Nanobody variants against Death on curing protein

The target was Death on curing protein: MAYRVVWSPKAVEDVEAIAAYIARDSPSYAAAVVQRVIEITSKLSEEAKHGRLIPEIEESTIIEQFAYSYRLIYRIESDIVTVAALIHGKRLLYLTD

The starting nanobody, numbered sequentially along the chain rather than by an antibody scheme, was: QVQLVETGGGLVQPGGSLRLSCTASGFTSGIYLDNWVRQAPGKGLEWLSSIINFVDFATYADSVKGRFTISRDNAKNTLYLQMNSLQPDDTAVYFCARIDYYDVGNPTTYWGQGTQVTVSS

Backbone model:
Amino acid sequence: MAYRVVWSPKAVEDVEAIAAYIARDSPSYAAAVVQRVIEITSKLSEEAKHGRLIPEIEESTIIEQFAYSYRLIYRIESDIVTVAALIHGKRLLYLTD
Amino acid sequence: QVQLVETGGGLVQPGGSLRLSCTASGFTSGIYLDNWVRQAPGKGLEWLSSIINFVDFATYADSVKGRFTISRDNAKNTLYLQMNSLQPDDTAVYFCARIDYYDVGNPTTYWGQGTQVTVSS
């Protein structure tokens, strides 16, 4: 069964902030990270369950995949995948929002 | 609702320059891939250049690399194409197009109306 994949506003803000951070040193790497994120998310309709559960919490609906050193975090609920956050691989996810 | 409007086309002599503008309105915050595309008389669409709406890094087709520069002004919601060293085979209708990745499995592409560029003596 294919999922419908959508972006949360928080995740869009995360991508923008991370891209701006990277672009201070390397605009080409910033573009590569965003392109990789788009590639991963375009495949989530079929491959959402190929990611791994996140270690911070016991929550089977929250999954991660890596885009380079960044954690792309998404939620699977029913037939919808919501891209929830993008964070640096050394950072922890806080669900307080 | 959402709209893209191109301006800046016209008649120019070979070797000349033009700057095209594409003003976006009605769009919300999001991940957009902005593109310039052209269609020469009797030909299909030719992709020229792309830029992500929040990354200052552009890609170009080999046919225009070094002569054309894509840029953007976020304060004005405007995408630009600077075209230098124009030749007759650059004659085409030039379109801006924005791909909206909100629904990733079915991204929506929005098109402007196009602006005519004619390179002739």
């Amino acid at each position: 069964m294919a999922y419908r994949v959508v972006w949360s506003p928080k995740a869009v803000e995360d991508v923008e902030a991370i891209a701006a951070y990277i672009a201070r040193d390397s605009p080409s790497y910033a573009a590569a990270v965003v392109q990789r994120v788009i590639e991963i998310t375009s495949k989530l309709s079929e491959e959402a369950k190929h990611g791994r559960l996140i270690p911070e919490i016991e929550e089977s609906t929250i999954i991660e995949q890596f885009a380079y050193s960044y954690r792309l975090i998404y939620r699977i609920e029913s037939d919808i995948v919501t891209v929830a956050a993008l964070i640096h691989g050394k950072r922890l996810l806080y669900l307080t929002d | 609702q959402v709209q893209l409007v191109e301006t800046g086309g016209g008649l120019v002599q070979p070797g000349g320059s033009l700057r095209l503008s594409c003003t976006a309105s009605g769009f919300t915050s999001g991940i957009y891939l902005d593109n310039w595309v052209r269609q020469a008389p009797g030909k299909g669409l030719e992709w020229l250049s792309s830029i992500i709406n929040f990354v200052d890094f552009a890609t170009y087709a080999d046919s225009v690399k070094g002569r054309f520069t894509i840029s953007r002004d976020n304060a004005k919601n405007t995408l630009y194409l600077q075209m230098n060293s124009l030749q007759p085979d650059d004659t085409a209708v030039y379109f801006c197009a924005r791909i909206d990745y909100y629904d990733v499995g079915n991204p929506t592409t929005y098109w402007g109306q196009g602006t005519q560029v004619t390179v002739s003596s």

All structures and outcomes described here were predicted by computation, and none was measured in an experiment.

1. The first candidate carried Phe57→Ser/Tyr102→Trp, in the binder's CDR2 and CDR3. The starting design, which served as the baseline, had no reliable modelled position on the target, so neither old residue had known contacts. The candidate was a poorer predicted binder. It could not be placed reliably either, and the loss of one ring could not be separated from the enlargement of the other.

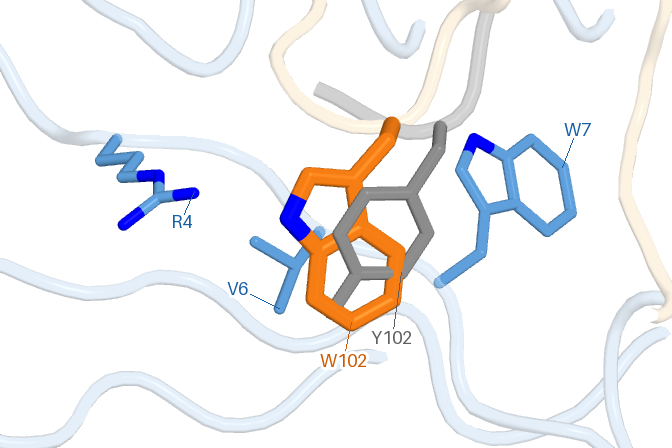
Binder swap Tyr102→Trp is shown with the old side chain in gray, the new one in orange, and target residues Arg4, Val6 and Trp7 in blue. Each close-up shows one of several predicted models, with close polar atoms joined by dashes; a bond that most other predictions lack is treated as absent in the text.

2. Ser29→Tyr/Phe54→Leu put a ring into CDR1 and took one out of CDR2, at positions with no assignable partners on the target. The pair was inferior to the baseline by the score. Its placement was uncertain, so contacts offered no explanation.

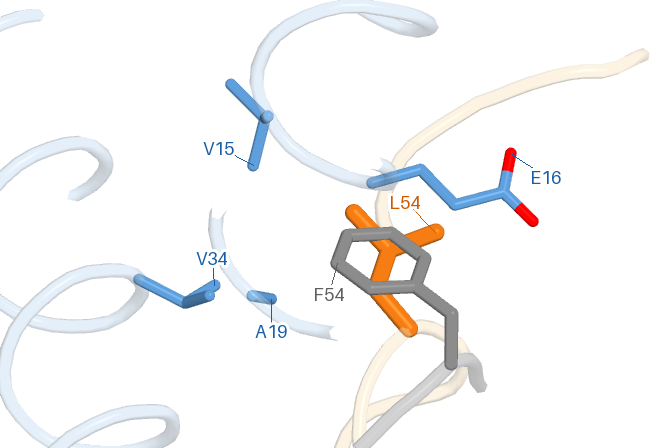
Binder swap Phe54→Leu is shown with target residues Val15, Glu16, Ala19 and Val34.

3. Phe54→Tyr added only a hydroxyl to the same CDR2 ring, whose surroundings were undefined. This made a poorer predicted binder. No dependable complex emerged to show whether the extra polarity or the extra length was responsible.

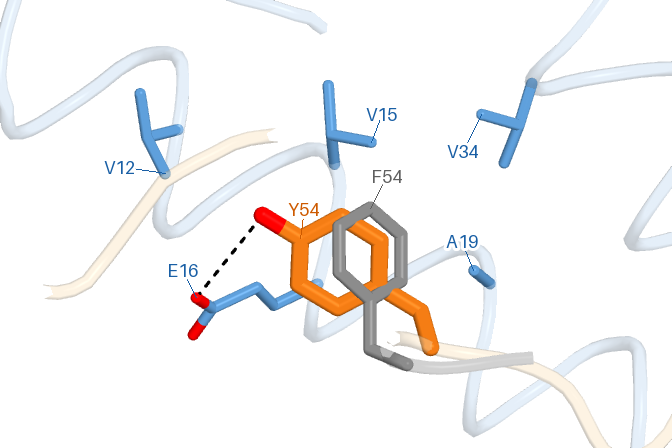
Binder swap Phe54→Tyr is shown with target residues Val12, Val15, Glu16, Ala19 and Val34.

4. Gly30→Tyr/Tyr102→Met replaced a flexible CDR1 glycine with an aromatic residue and a CDR3 ring with a pliable thioether chain. Neither original residue had established contacts. By the score, the candidate was inferior. Its binding mode was unresolved, and either swap could have caused the decline.

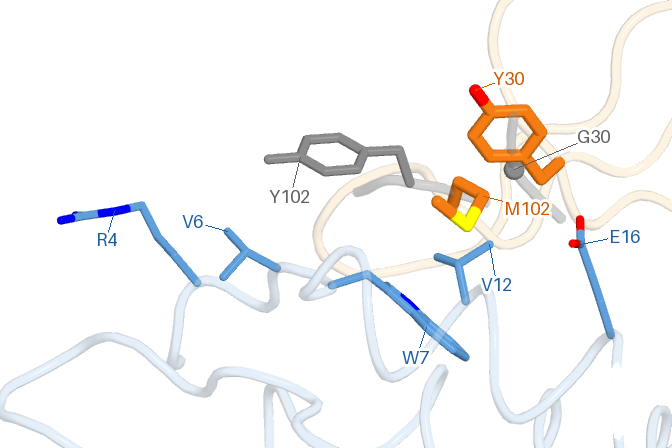
Binder swaps Gly30→Tyr/Tyr102→Met appear with target residues Arg4, Val6, Trp7, Val12 and Glu16.

5. Phe54→Asn/Phe57→Gln turned two CDR2 phenylalanines, both without known partners, into polar amides. The result was a poorer predicted binder. Loss of hydrophobic surface was a plausible cause, but there was no trustworthy structure to confirm it.

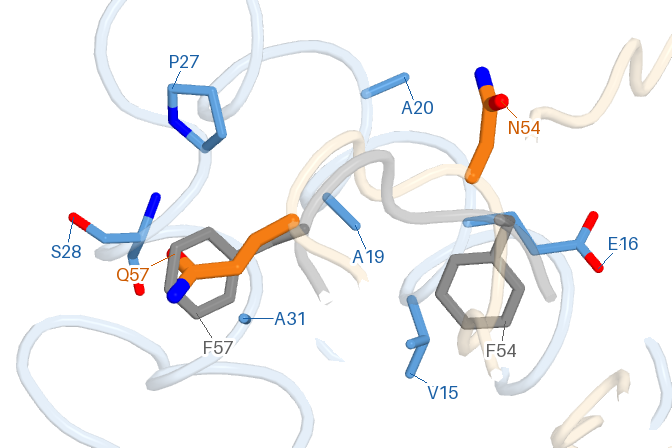
Binder swaps Phe54→Asn/Phe57→Gln appear with target residues including Val15, Glu16, Pro27 and Ala31.

6. Tyr101→Leu exchanged a CDR3 aromatic of undetermined contacts for a smaller, branched side chain. It proved inferior by the score. The nanobody still had no settled position, leaving open whether the ring or its hydroxyl had been useful.

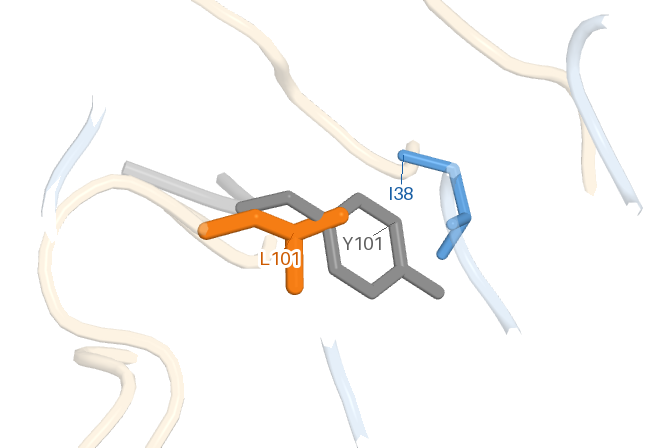
Binder swap Tyr101→Leu is shown with target residue Ile38.

7. Phe54→Glu put a negative charge in place of the CDR2 ring, which had no defined neighbours in the baseline. This candidate was a poorer predicted binder. Burying a carboxylate is generally costly, although the modelled complex was too uncertain to show that this happened here.

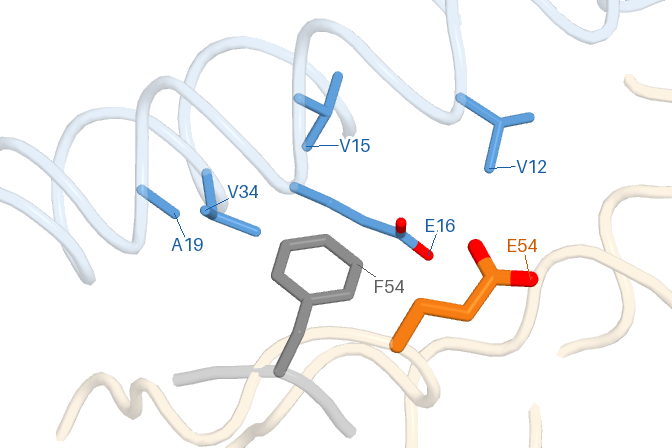
Binder swap Phe54→Glu appears with target residues Val12, Val15, Glu16, Ala19 and Val34.

8. Ile31→Arg/Phe57→Trp introduced a long cationic side chain in CDR1 and a larger ring in CDR2. What the old residues touched was unknown. The combination was inferior by the score, and it gave no credible interface from which to judge either swap.

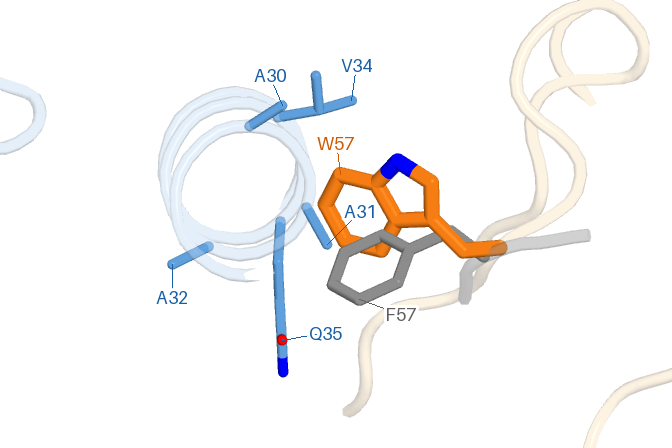
Binder swap Phe57→Trp is shown with target residues Ala30, Ala31, Val34 and Gln35, with the old binder laid onto the new pose.

9. Ile31→Lys placed a positive charge at the same CDR1 position, with no accompanying swap and no known contacts for the isoleucine. The candidate was a poorer predicted binder, so the starting design remained the baseline. Placement was again unreliable, but this result and the one with arginine were both consistent with a preference for a hydrophobic residue here.

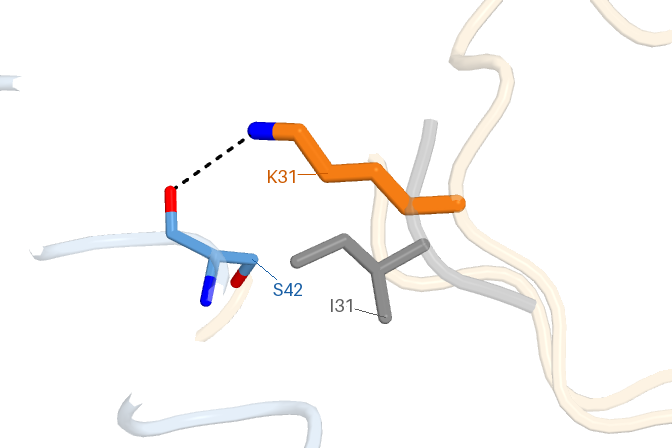
Binder swap Ile31→Lys is shown with target residue Ser42, with the old binder superimposed on the new pose.

10. Gly105→Ile gave a branched hydrophobic side chain to a CDR3 position that had neither a side chain nor assignable contacts. It was a far better predicted binder and became the baseline. The nanobody now took up a well-defined position, with Ile105 resting against Ser45 in a helical part of the target. Isoleucine probably supplied packing surface that glycine lacked, and its branching may also have restricted the motion of the loop.

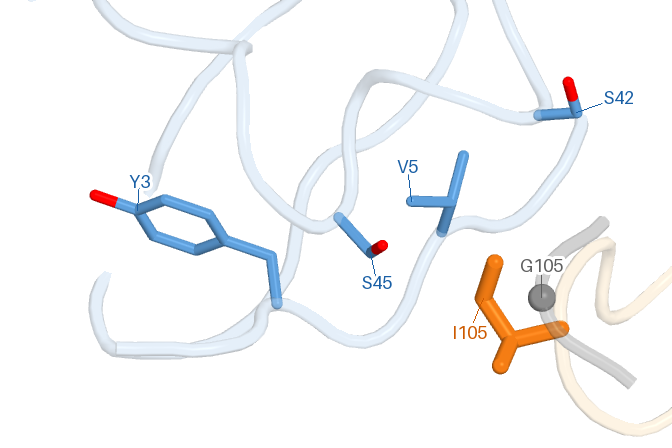
Binder swap Gly105→Ile appears with target residues Tyr3, Val5, Ser42 and Ser45.

11. Gly30→Ser, made on the Ile105 baseline, altered a CDR1 residue that only grazed the target's Val12. The candidate was far inferior by the score, and the binding mode was no longer dependable. So light a contact hardly explained so large a drop. Glycine may have allowed a backbone conformation or a close approach that even a small side chain disfavored, which would also fit the earlier candidate with tyrosine here.

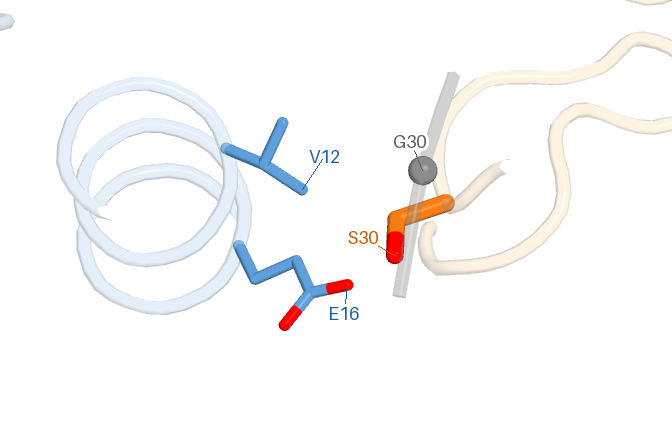
Binder swap Gly30→Ser is shown with target residues Val12 and Glu16.

12. Ser29→Ile/Gly30→Trp enlarged two adjacent CDR1 residues. Ser29 had brushed Val12 and Glu16 on a target helix, while Gly30 had made marginal contact with Val12. This was a far poorer predicted binder, and it could not be positioned with any certainty. Losing Gly30 might have been enough, as the serine swap suggested, so the effect of Ile29 remained unknown.

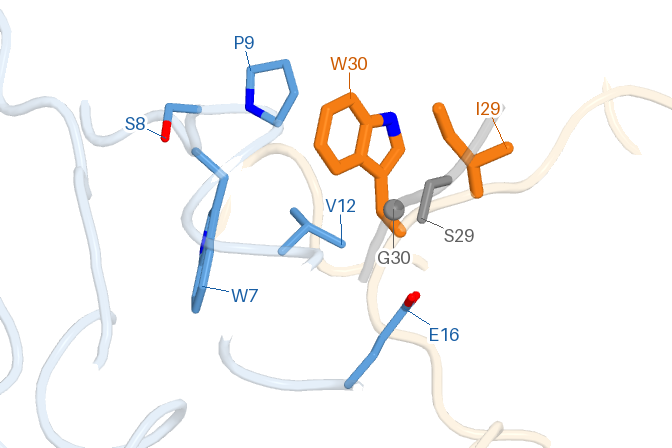
Binder swaps Ser29→Ile/Gly30→Trp appear with target residues Trp7, Ser8, Pro9, Val12 and Glu16.

13. Ile99→Thr/Val104→Ala made two CDR3 side chains smaller. Ile99 had no persistent contact with the target. Val104 formed a backbone-to-backbone hydrogen bond with Val5 on a target strand and lay against the target's Val5, Thr41 and Ser42. The candidate was superior by the score, and both swaps passed into the baseline. Thr99 likewise found no steady partner, while Ala104 kept the hydrogen bond and the packing with Val5 and Thr41 but gave up Ser42. Elsewhere, binder residues Ile31, Ile52 and Phe54 gained contacts with the target's Ile38, Ala31 and Ala19, respectively, and the binder's Val55 lost its contact with target Val34. A backbone hydrogen bond does not require a large side chain, and the smaller alanine may have let the other loops settle differently against the helices.

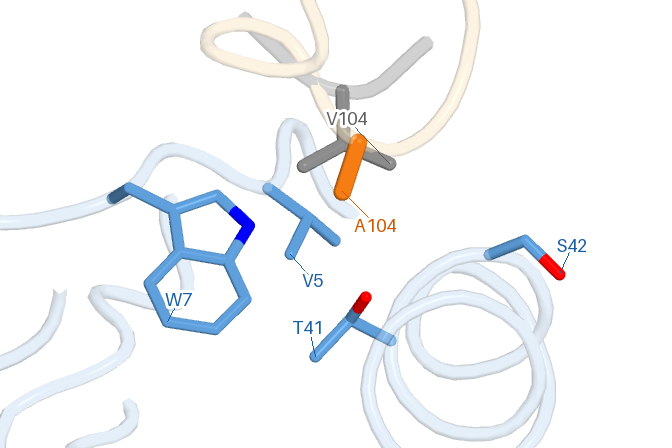
Binder swap Val104→Ala is shown with target residues Val5, Trp7, Thr41 and Ser42.

14. Ile52→Tyr/Ala104→Val combined a new CDR2 ring with a return to valine in CDR3. Ile52 had sat against the target's Ala31 and Val34, and Ala104 against its Val5 and Thr41. The pair made a poorer predicted binder and was not kept. Tyr52 only skimmed target Ile38, while Val104 retained the backbone hydrogen bond and regained Ser42. The binder's Ile31 traded target Ile38 for Val12, its Phe57 traded Pro27 for Gln35, its Phe54 lost Ala19, and its Val55 recovered Val34. Several of these shifts undid those of the preceding candidate, suggesting that valine had changed how the nanobody sat.

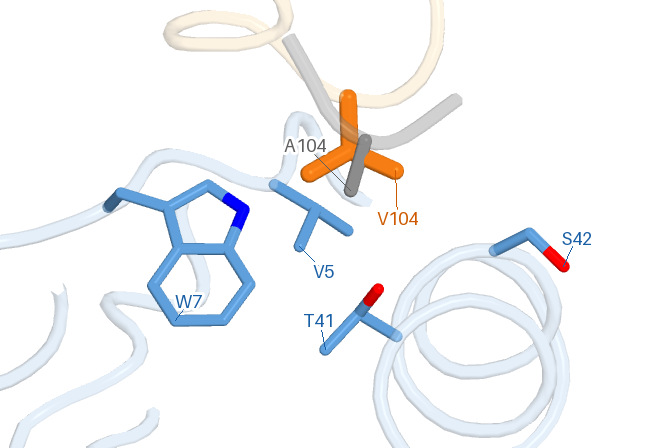
Binder swap Ala104→Val, one of this pair, appears with target residues Val5, Trp7, Thr41 and Ser42.

15. Ala104→Val was then made alone, replacing the alanine that touched the target's Val5 and Thr41. It was inferior by the score. Valine again kept the hydrogen bond and added Ser42, and the binder's Val55 and Phe57 picked up target Val34 and Gln35, respectively. However, the binder's Ile52 came away from Ala31 and Val34, and its Phe54 from Ala19. With Thr99 unchanged, this comparison isolated a predicted preference for alanine over valine at position 104. Extra local contact apparently came at the expense of more useful CDR2 packing.

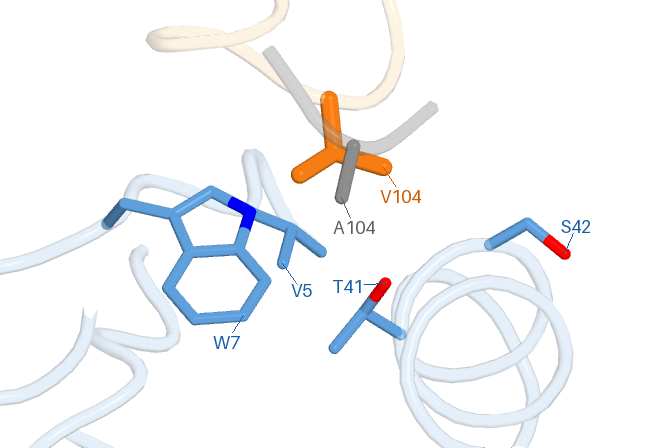
Binder swap Ala104→Val is shown with target residues Val5, Trp7, Thr41 and Ser42.

16. Tyr101→Gln/Ala104→Val changed a CDR3 tyrosine that leaned on the target's Ile38, together with the alanine beside its Val5 and Thr41. The candidate was a far poorer predicted binder and had no reliable placement. Because valine alone had been less damaging, the glutamine probably accounted for the additional loss. An aromatic ring may cover the hydrophobic Ile38 better than a smaller side chain can, in keeping with the earlier result for leucine.

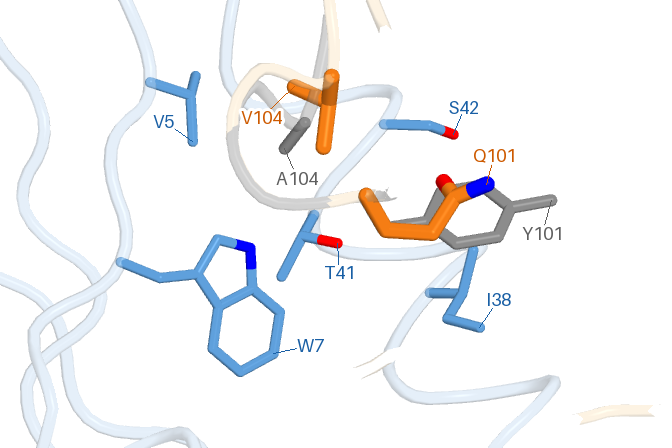
Binder swaps Tyr101→Gln/Ala104→Val appear with target residues Val5, Trp7, Ile38, Thr41 and Ser42.

17. Ile52→Tyr/Phe54→Met added a ring at one CDR2 position and removed one at another. Ile52 had contacted the target's Ala31 and Val34, and Phe54 its Val15, Glu16, Ala19 and Val34. This was a better predicted binder and became the baseline. Tyr52 lay along Val34, Gln35 and Ile38 of a target helix, while Met54 kept Val15, Glu16 and Val34 but released Ala19. Tyrosine had made only a glancing contact in candidate 14, so its fit seemed to depend on the flexible Met54, the small Ala104, or both. Neither CDR2 swap was tested alone, so the gain could be credited only to the pair.

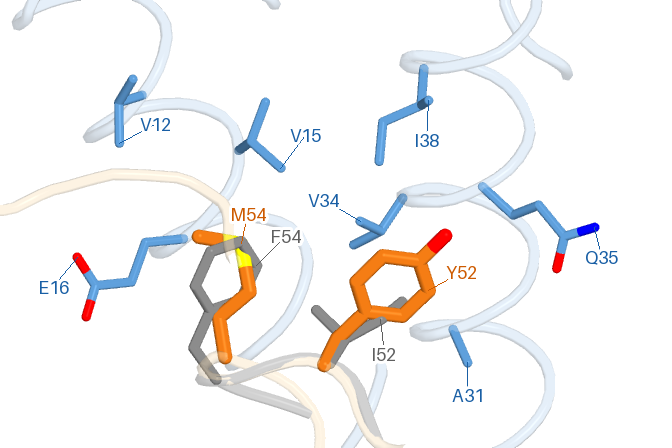
Binder swaps Ile52→Tyr/Phe54→Met appear with target residues including Val15, Glu16, Val34, Gln35 and Ile38.

The best design overall carried Ile52→Tyr/Phe54→Met/Ile99→Thr/Val104→Ala/Gly105→Ile. It was a far better predicted binder than the starting nanobody, and its interface was modelled with confidence.

Its sequence was: QVQLVETGGGLVQPGGSLRLSCTASGFTSGIYLDNWVRQAPGKGLEWLSSIYNMVDFATYADSVKGRFTISRDNAKNTLYLQMNSLQPDDTAVYFCARTDYYDAINPTTYWGQGTQVTVSS

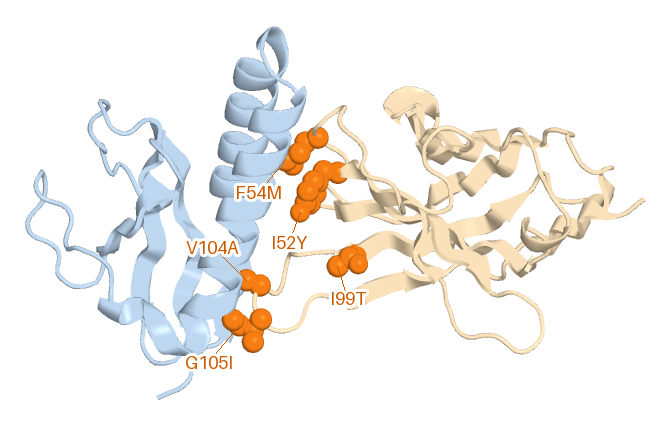
The whole final complex is shown with the target in pale blue, the binder in pale orange, and the side chains that differ from the start as orange spheres.

Against this target, the predictions favored a CDR3 that paired with a strand through its backbone and packed on the nearby helical surface. The binder's Tyr102 and Ala104 formed backbone hydrogen bonds with the target's Trp7 and Val5, respectively, and Tyr102 also lay against target Val6. The best-supported side chain choices were a branched hydrophobic isoleucine at binder position 105, which ended up against the target's Val5, Ser42 and Ser45, a small alanine at 104, and an aromatic tyrosine at 101 over target Ile38.

In the other loops, the predictions favored largely hydrophobic packing. The binder's Ile31 met the target's Trp7 and Val15. An aromatic residue at binder position 52, paired with a flexible nonpolar one at 54, covered the helical patch around target Val15, Val34 and Ile38. The binder's Val55 extended that surface to target Ala30 and Ala31, and its Phe57 to Pro27, Ser28 and Ala31, although position 55 was never varied and position 57 was varied only alongside other swaps.

The changes most clearly disfavored by the predictions were adding a side chain at binder Gly30, removing the ring at 101 and enlarging 104 to valine. Charged residues at 31 or 54 and tyrosine at 54 also fared worse, but those comparisons came from designs without a dependable position on the target and so said less about the interface itself.